# Fitting a minibinder to a ChrR-like cupin

How do you grip a surface where charged side chains sit among prolines, hydrophobic groups and backbone available for hydrogen bonding? A binder has to cover the greasy parts while giving partners to any polar groups it takes out of water. That is the problem posed by this target, a ChrR-like cupin domain-containing protein from Actinomycetes. Every structure and outcome here is a computed prediction, with no experiment behind it.

Target sequence: MSTTPTTTQTGRPADGHRPATVLRGLLSPEGLDALDWTTWSEPGRAGVEAVRLYTTDGPSPATGLISRMGPGAHGDLHEHLGYEAMFVLQGELCDDSGARYTTGDLIVVEPGSVHQVSTETGCVVLGFRDAPTAPLG

Starting 71-residue minibinder: GSSSGRPLTPGEIAATRRRIKAIIARYGLELDDATFDRLFNEAVRAHPNDAMAVVRYVNRRAFKRADLLTI

Modelled complex:
């Protein structure tokens, strides 16, 4: 029997219902460590692992993901084409304006926003983007 | 970006073009030359005095399939 949080499908199947995926224990270090982290190997971020929750189909995909940034991790400068809501689950996230966000903060990034984010000490951030971002270098 | 309010010089336009090409290369994105040239020329006409606005114009339109962009 599992004693650690895992990604599971839940819900009782019935006509018209879809099972849900449940990630448990996200407010604890143990729950976060147990997630199925994948190293972010593509350009645009350094020192980042991710758990991809979903990406929608179509020409302007929405994405849900959890990012784990190690100490010194950063991303490229980019523009948001839609909204992103970010919730800091652990640690501290900084942006290029000098703003600092820490555990329990919820940040809403508006379309047209341009920023670069980083962390000195590491963080875990839950993020929902309703449209892609565009790299600016 | 360049100085606000004055037209971009030929050198600034060339540098802006190179910046966008470097982004395309860094992210391994495919964008044919004809499409790039059309978008870039449109961008300069729309934003003749703002290099970053030219970059944003092109990238918003060229990278809309950014579920492949892991930013």
């Amino acid at each position: 029997m599992s004693t650690t949080p895992t990604t599971t499908q839940t819900g009782r199947p019935a006509d018209g219902h879809r099972p849900a995926t449940v990630l448990r224990g996200l407010l604890s270090p143990e729950g976060l460590d147990a997630l199925d982290w994948t190293t972010w190997s593509e350009p645009g971020r350094a020192g980042v692992e991710a758990v991809r929750l979903y990406t929608t189909d179509g020409p302007s995909p929405a994405t849900g993901l959890i990012s784990r940034m190690g100490p010194g991790a950063h991303g490229d400068l980019h523009e948001h084409l839609g909204y992103e809501a970010m919730f800091v689950l652990q640690g501290e996230l900084c942006d290029d304006s000098g703003a600092r966000y820490t555990t329990g903060d919820l940040i809403v990034v508006e379309p047209g926003s341009v920023h670069q984010v980083s962390t000195e000490t590491g963080c875990v951030v839950l993020g929902f983007r309703d449209a892609p971002t565009a790299p600016l270098g | 970006g360049s100085s606000s309010g004055r037209p971009l010089t030929p050198g600034e336009i060339a540098a802006t073009r190179r910046r966008i090409k470097a982004i395309i290369a860094r992210y391994g994105l495919e964008l044919d030359d004809a499409t790039f040239d059309r978008l870039f020329n449109e961008a300069v006409r729309a934003h003749p005095n703002d290099a970053m606005a030219v970059v944003r114009y092109v990238n918003r339109r060229a990278f809309k399939r950014a579920d492949l962009l892991t930013i």

On binder helix 1, Ile23 and Tyr27 rest against target Pro135, while Arg26 and Tyr27 engage target Asp76. On helix 3, Arg56 and Arg60 pair with target Glu79, and Phe63 also meets target Pro135. Each design is compared with the parent sequence, meaning the best one so far.

## Design 1: R60E/D67V

Per the model, binding after R60E/D67V moves downward, and the parent sequence stays. Binder Arg60 forms a salt bridge with target Glu79, whereas loop residue Asp67 only grazes target Arg52 and Thr55. The variant cannot be placed reliably. Repulsion between the two glutamates is plausible, but the valine may share the blame.

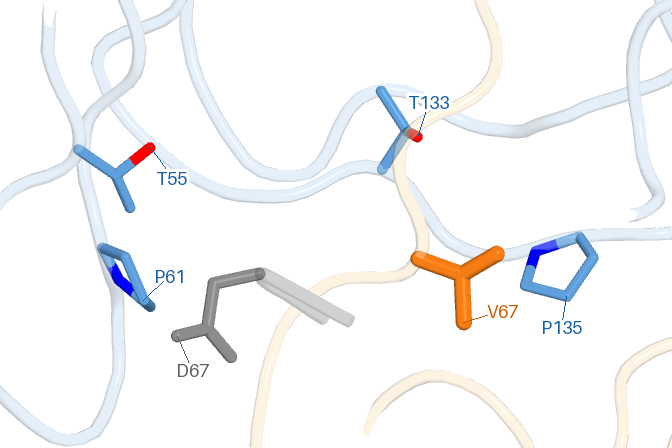
D67V laid onto the earlier pose near target Thr55 and Pro61, with the old side chain gray, the new one orange and target residues blue. These views use one predicted model apiece and draw its polar contacts as dashes; the text goes by what most predictions agree on, which may be fewer bonds.

## Design 2: K64A

The predicted effect of K64A on binding is favorable, and it carries forward. This binder loop residue skims target Pro59, Pro61 and Pro132 as either lysine or alanine. The contacts do not explain the gain, though a small neutral group may sit more easily beside prolines.

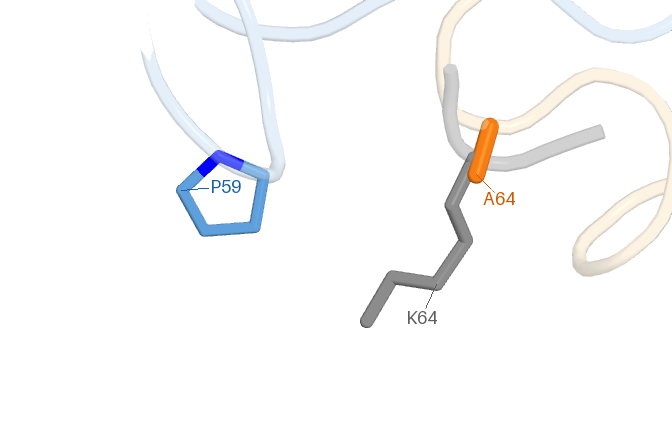
K64A beside target Pro59.

## Design 3: R65K/T70N

As a result of R65K/T70N, predicted affinity is gained, and both substitutions are kept. In the binder's terminal loop, Lys65 retains arginine's contact with target Pro59 but drops its hydrogen bond to the target Gly58 backbone. Binder Thr70 lies against target His78 and Thr133, while Asn70 hydrogen-bonds to target His78 and Glu84. An amide probably suits these polar neighbors, although its effect is not isolated.

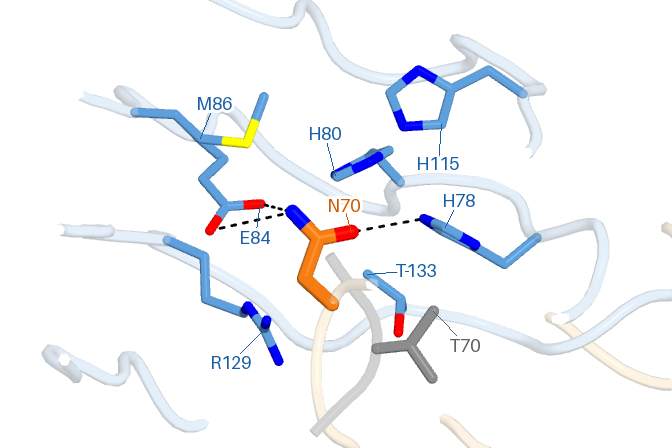
T70N among target His78, Glu84, Arg129 and Thr133.

## Design 4: K65I/L69F

K65I/L69F seems to diminish modelled affinity sharply and is discarded. Binder Ile65 only brushes target Pro59, where lysine rests. Binder Phe69 still meets target Trp40, but its backbone bonds to target Arg45 in place of Glu42. The larger ring may displace the loop, though either substitution could be responsible.

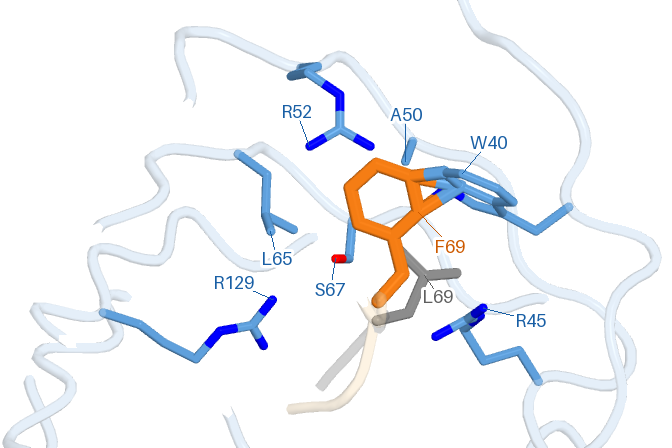
L69F near target Trp40, Arg45, Arg52 and Leu65.

## Design 5: R26G/V55M

With R26G/V55M, computed binding moves upward, giving a new parent sequence. On binder helix 3, Met55 settles against target Leu136, which valine hardly reaches, and Arg56 gains contact with target Val114. On helix 1, Gly26 gives up the salt bridge to target Asp76, and Arg19 loses its hydrogen bond to target Leu136. Better hydrophobic packing may outweigh those losses.

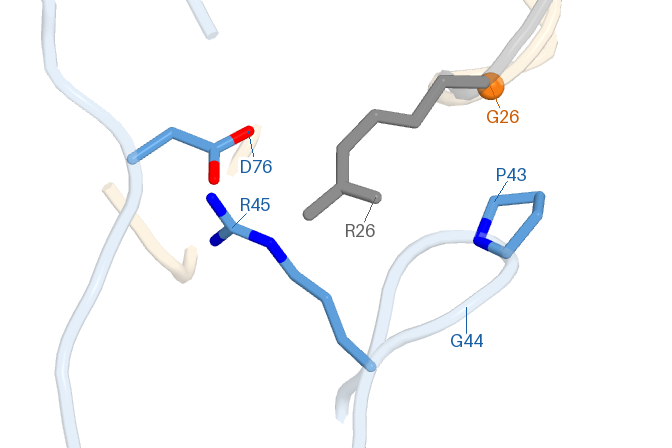
R26G near target Pro43 and Asp76.

## Design 6: F63Y/K65L

For F63Y/K65L, the model's call on binding is strongly unfavorable, so neither is kept. In the parent sequence, Phe63 covers target Ala134 and Pro135, and Lys65 leans on target Pro59. The variant has no trustworthy pose, so a cost for burying the tyrosine hydroxyl is only a guess.

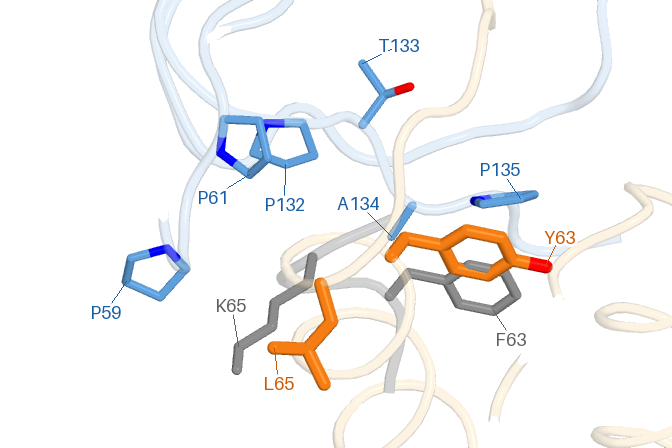
F63Y/K65L with target Pro59, Ala134 and Pro135.

## Design 7: K21A/L68F

K21A/L68F brings a gain in predicted affinity, and both join the parent sequence. Position 21, on binder helix 1, has no lasting target contact before or after. In the loop, Phe68 keeps leucine's contact with target Glu42 but loses those with target Pro135 and Arg129, while binder Ile71 picks up target Ser67. The ring may reseat the loop, or alanine may stabilize the helix.

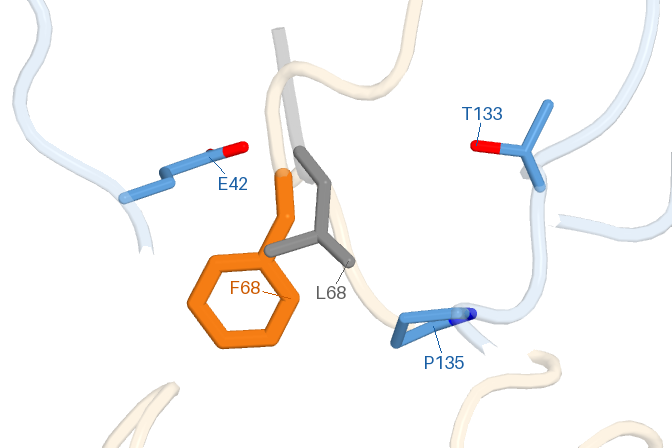
L68F near target Glu42, Thr133 and Pro135.

## Design 8: Y27I

Y27I appears to weaken predicted binding greatly and is dropped. Binder Tyr27, on helix 1, lies against target Glu42, Pro43 and Pro135 and hydrogen-bonds to target Asp76. With isoleucine, no dependable pose emerges, probably because it supplies neither the broad ring nor the hydroxyl.

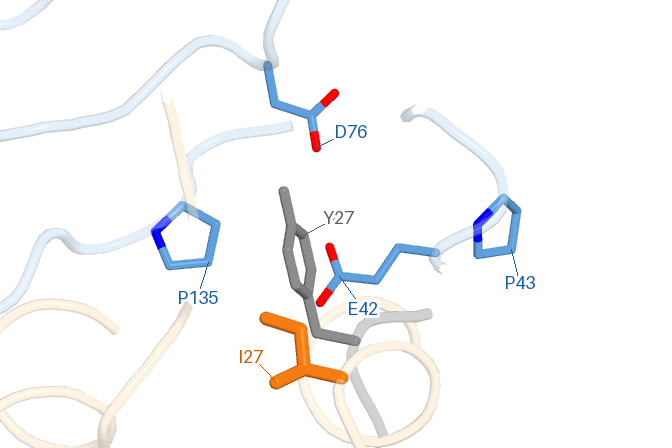
Y27I among target Glu42, Pro43, Asp76 and Pro135.

## Design 9: M55V/F68V

Modelled binding moves downward after M55V/F68V, leaving the parent sequence in place. Binder Val55 still contacts target Leu136, while Val68 exchanges packing against target Glu42 for a backbone hydrogen bond to target Arg129. Both side chains shrink, so less buried surface at either position could account for the drop.

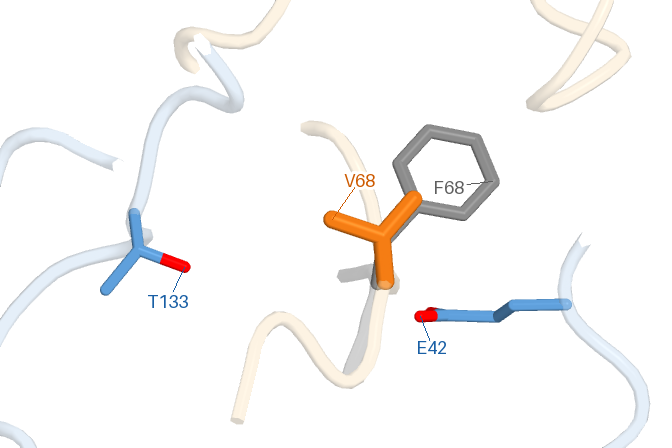
F68V beside target Glu42 and Thr133.

## Design 10: F63I

The computed verdict on F63I is highly unfavorable for binding, so phenylalanine stays. On binder helix 3, isoleucine holds on to target Ala134 and adds Leu81, but lets go of target Pro135. Aromatic faces stack well against proline, and losing that arrangement is a likely cause.

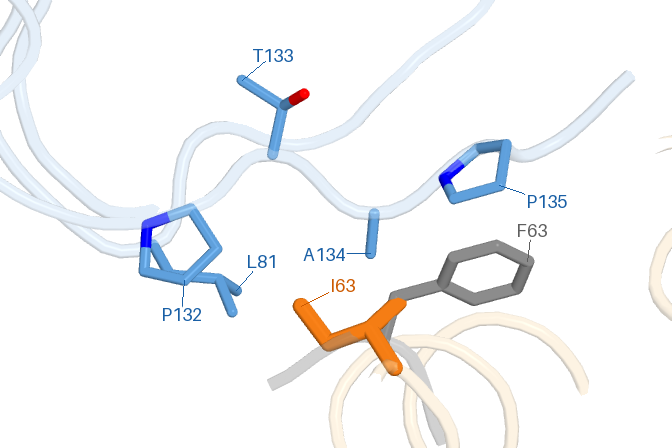
F63I near target Leu81, Ala134 and Pro135.

## Design 11: I20V/L69V

As a result of I20V/L69V, predicted affinity is lost, and the pair is set aside. Position 20 on binder helix 1 makes no persistent target contact either way. Binder Val69 keeps leucine's contacts with target Trp40 and Glu42 and even adds a backbone bond to target Arg129. These contacts leave the loss unexplained.

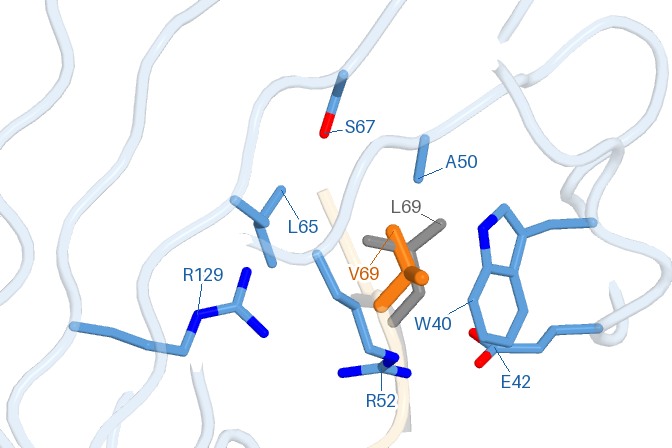
L69V with target Trp40, Glu42 and Arg129.

## Design 12: A43G/F68P

A43G/F68P seems to reduce computed affinity and is not retained. Binder Pro68 leaves target Glu42 for Trp40 and Thr63, and binder Leu69 and Asn70 lose their backbone bonds to target Glu42 and Arg129, respectively. Proline may distort the loop, while Gly43, with no steady target contact, could loosen binder helix 2.

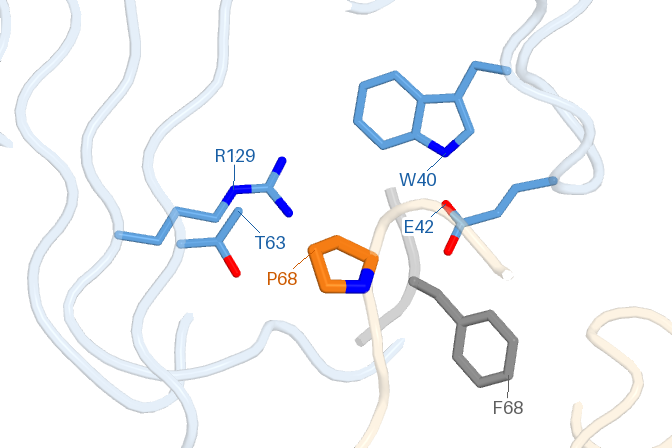
F68P near target Trp40, Glu42, Thr63 and Arg129.

## Design 13: F68R

Per the model, F68R lowers binding, so the parent sequence stands. Where phenylalanine simply rests on target Glu42, arginine forms salt bridges with target Glu42 and Asp76. However, binder Leu69 loses its backbone bond to target Glu42, and binder Asn70 its bond to target Thr133. The new ion pairs may not repay the cost of desolvating arginine and rearranging the loop.

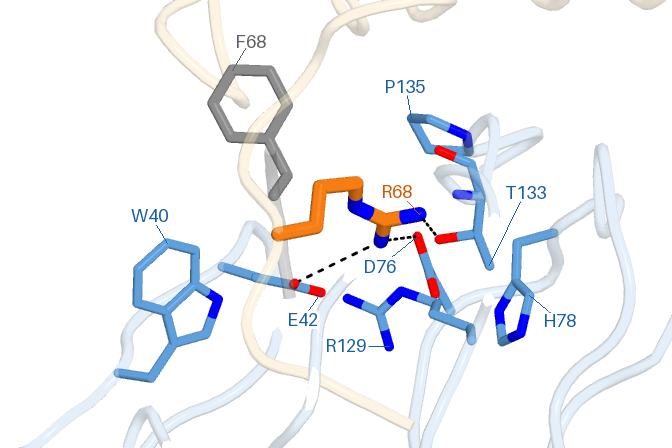
F68R among target Glu42, Asp76, Arg129 and Thr133.

## Design 14: K65R/N70G

K65R/N70G is judged unfavorable for predicted binding and goes no further. Binder position 65 contacts target Pro59 either way. In the current parent sequence, Asn70 hydrogen-bonds to target Thr133 and, through its backbone, to target His78 and Arg129. Glycine makes only glancing contacts, which suggests, without proving, that position 70 drives the loss.

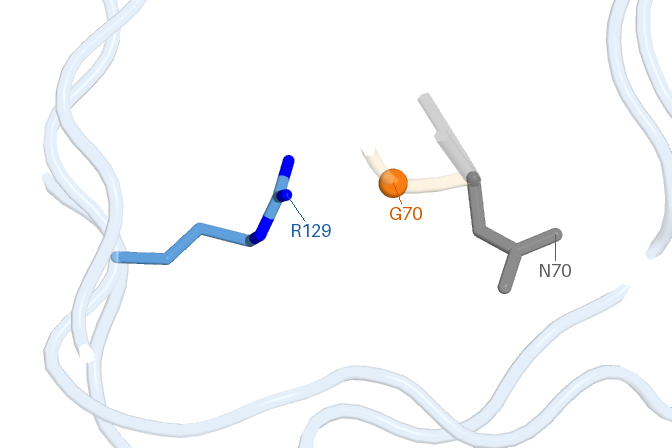
N70G beside target Arg129, with the old binder laid onto the new pose.

## Design 15: I23F

With I23F, much predicted affinity is lost, so isoleucine remains. Both side chains reach from binder helix 1 to target Pro135, Leu136 and Gly137. Elsewhere, binder Tyr27 and Leu69 lose contacts with target Glu42, and binder Asp67 with target Thr55. The bulkier ring may wedge the partners out of alignment.

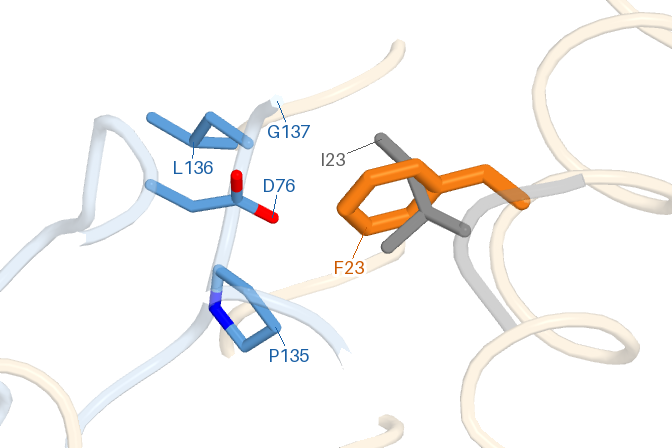
I23F near target Pro135, Leu136 and Gly137.

## Design 16: G26L/N70Y

G26L/N70Y is expected to diminish affinity, and neither carries forward. Binder Leu26 gains packing against target Pro43, but Tyr70 gives up asparagine's hydrogen bonds and merely skims target Glu42, Pro43 and Arg45. Binder Ile71 also leaves target Ser67. Tyrosine may be too large for asparagine's niche, although leucine's part is unresolved.

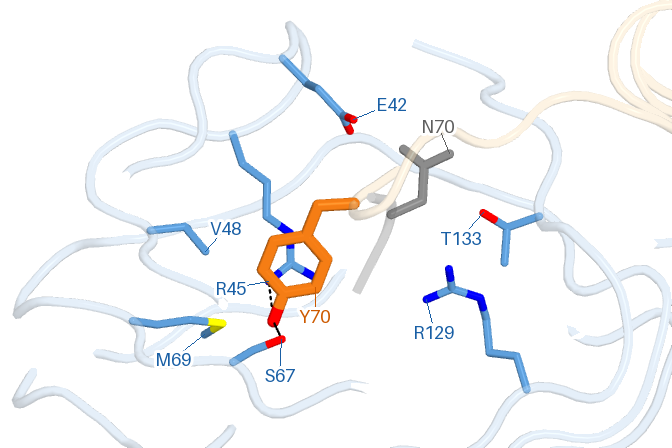
N70Y near target Glu42, Arg45, Arg129 and Thr133.

## What this target wants

The best design combines K21A/R26G/V55M/K64A/R65K/L68F/T70N. It is predicted to bind far better than the starting sequence, with a confidently modelled interface.

Final sequence: GSSSGRPLTPGEIAATRRRIAAIIAGYGLELDDATFDRLFNEAVRAHPNDAMAVMRYVNRRAFAKADFLNI

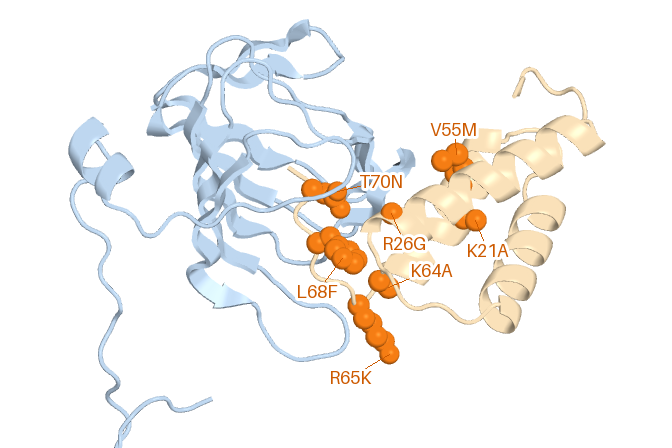
The final complex, with the target pale blue, the binder pale orange and side chains that differ from the start as orange spheres.

The predictions favor a close fit around target Pro135, built from binder Ile23, Tyr27 and Phe63. That means an aliphatic group at 23, a ring with a hydroxyl for target Asp76 at 27, and an aromatic face at 63. Alongside them, the favored design places Met55 on target Leu136, bonds Asn59 to the target Pro135 backbone, and pairs Arg56 and Arg60 with target Glu79.

In the binder loop, the predictions favor a small Ala64 and a hydrophobic Phe68. Lys65 beside target Pro59, Leu69 against target Trp40 and a compact, polar Asn70 by target His78 also fare well, though that evidence comes from paired substitutions.

The models argue against extra bulk at binder position 23, losing the rings at 27 or 63, and probably an acid at 60. Be wary, too, of substitutions that disturb the loop's hydrogen bonds to the target, since even new salt bridges can come with weaker predicted binding.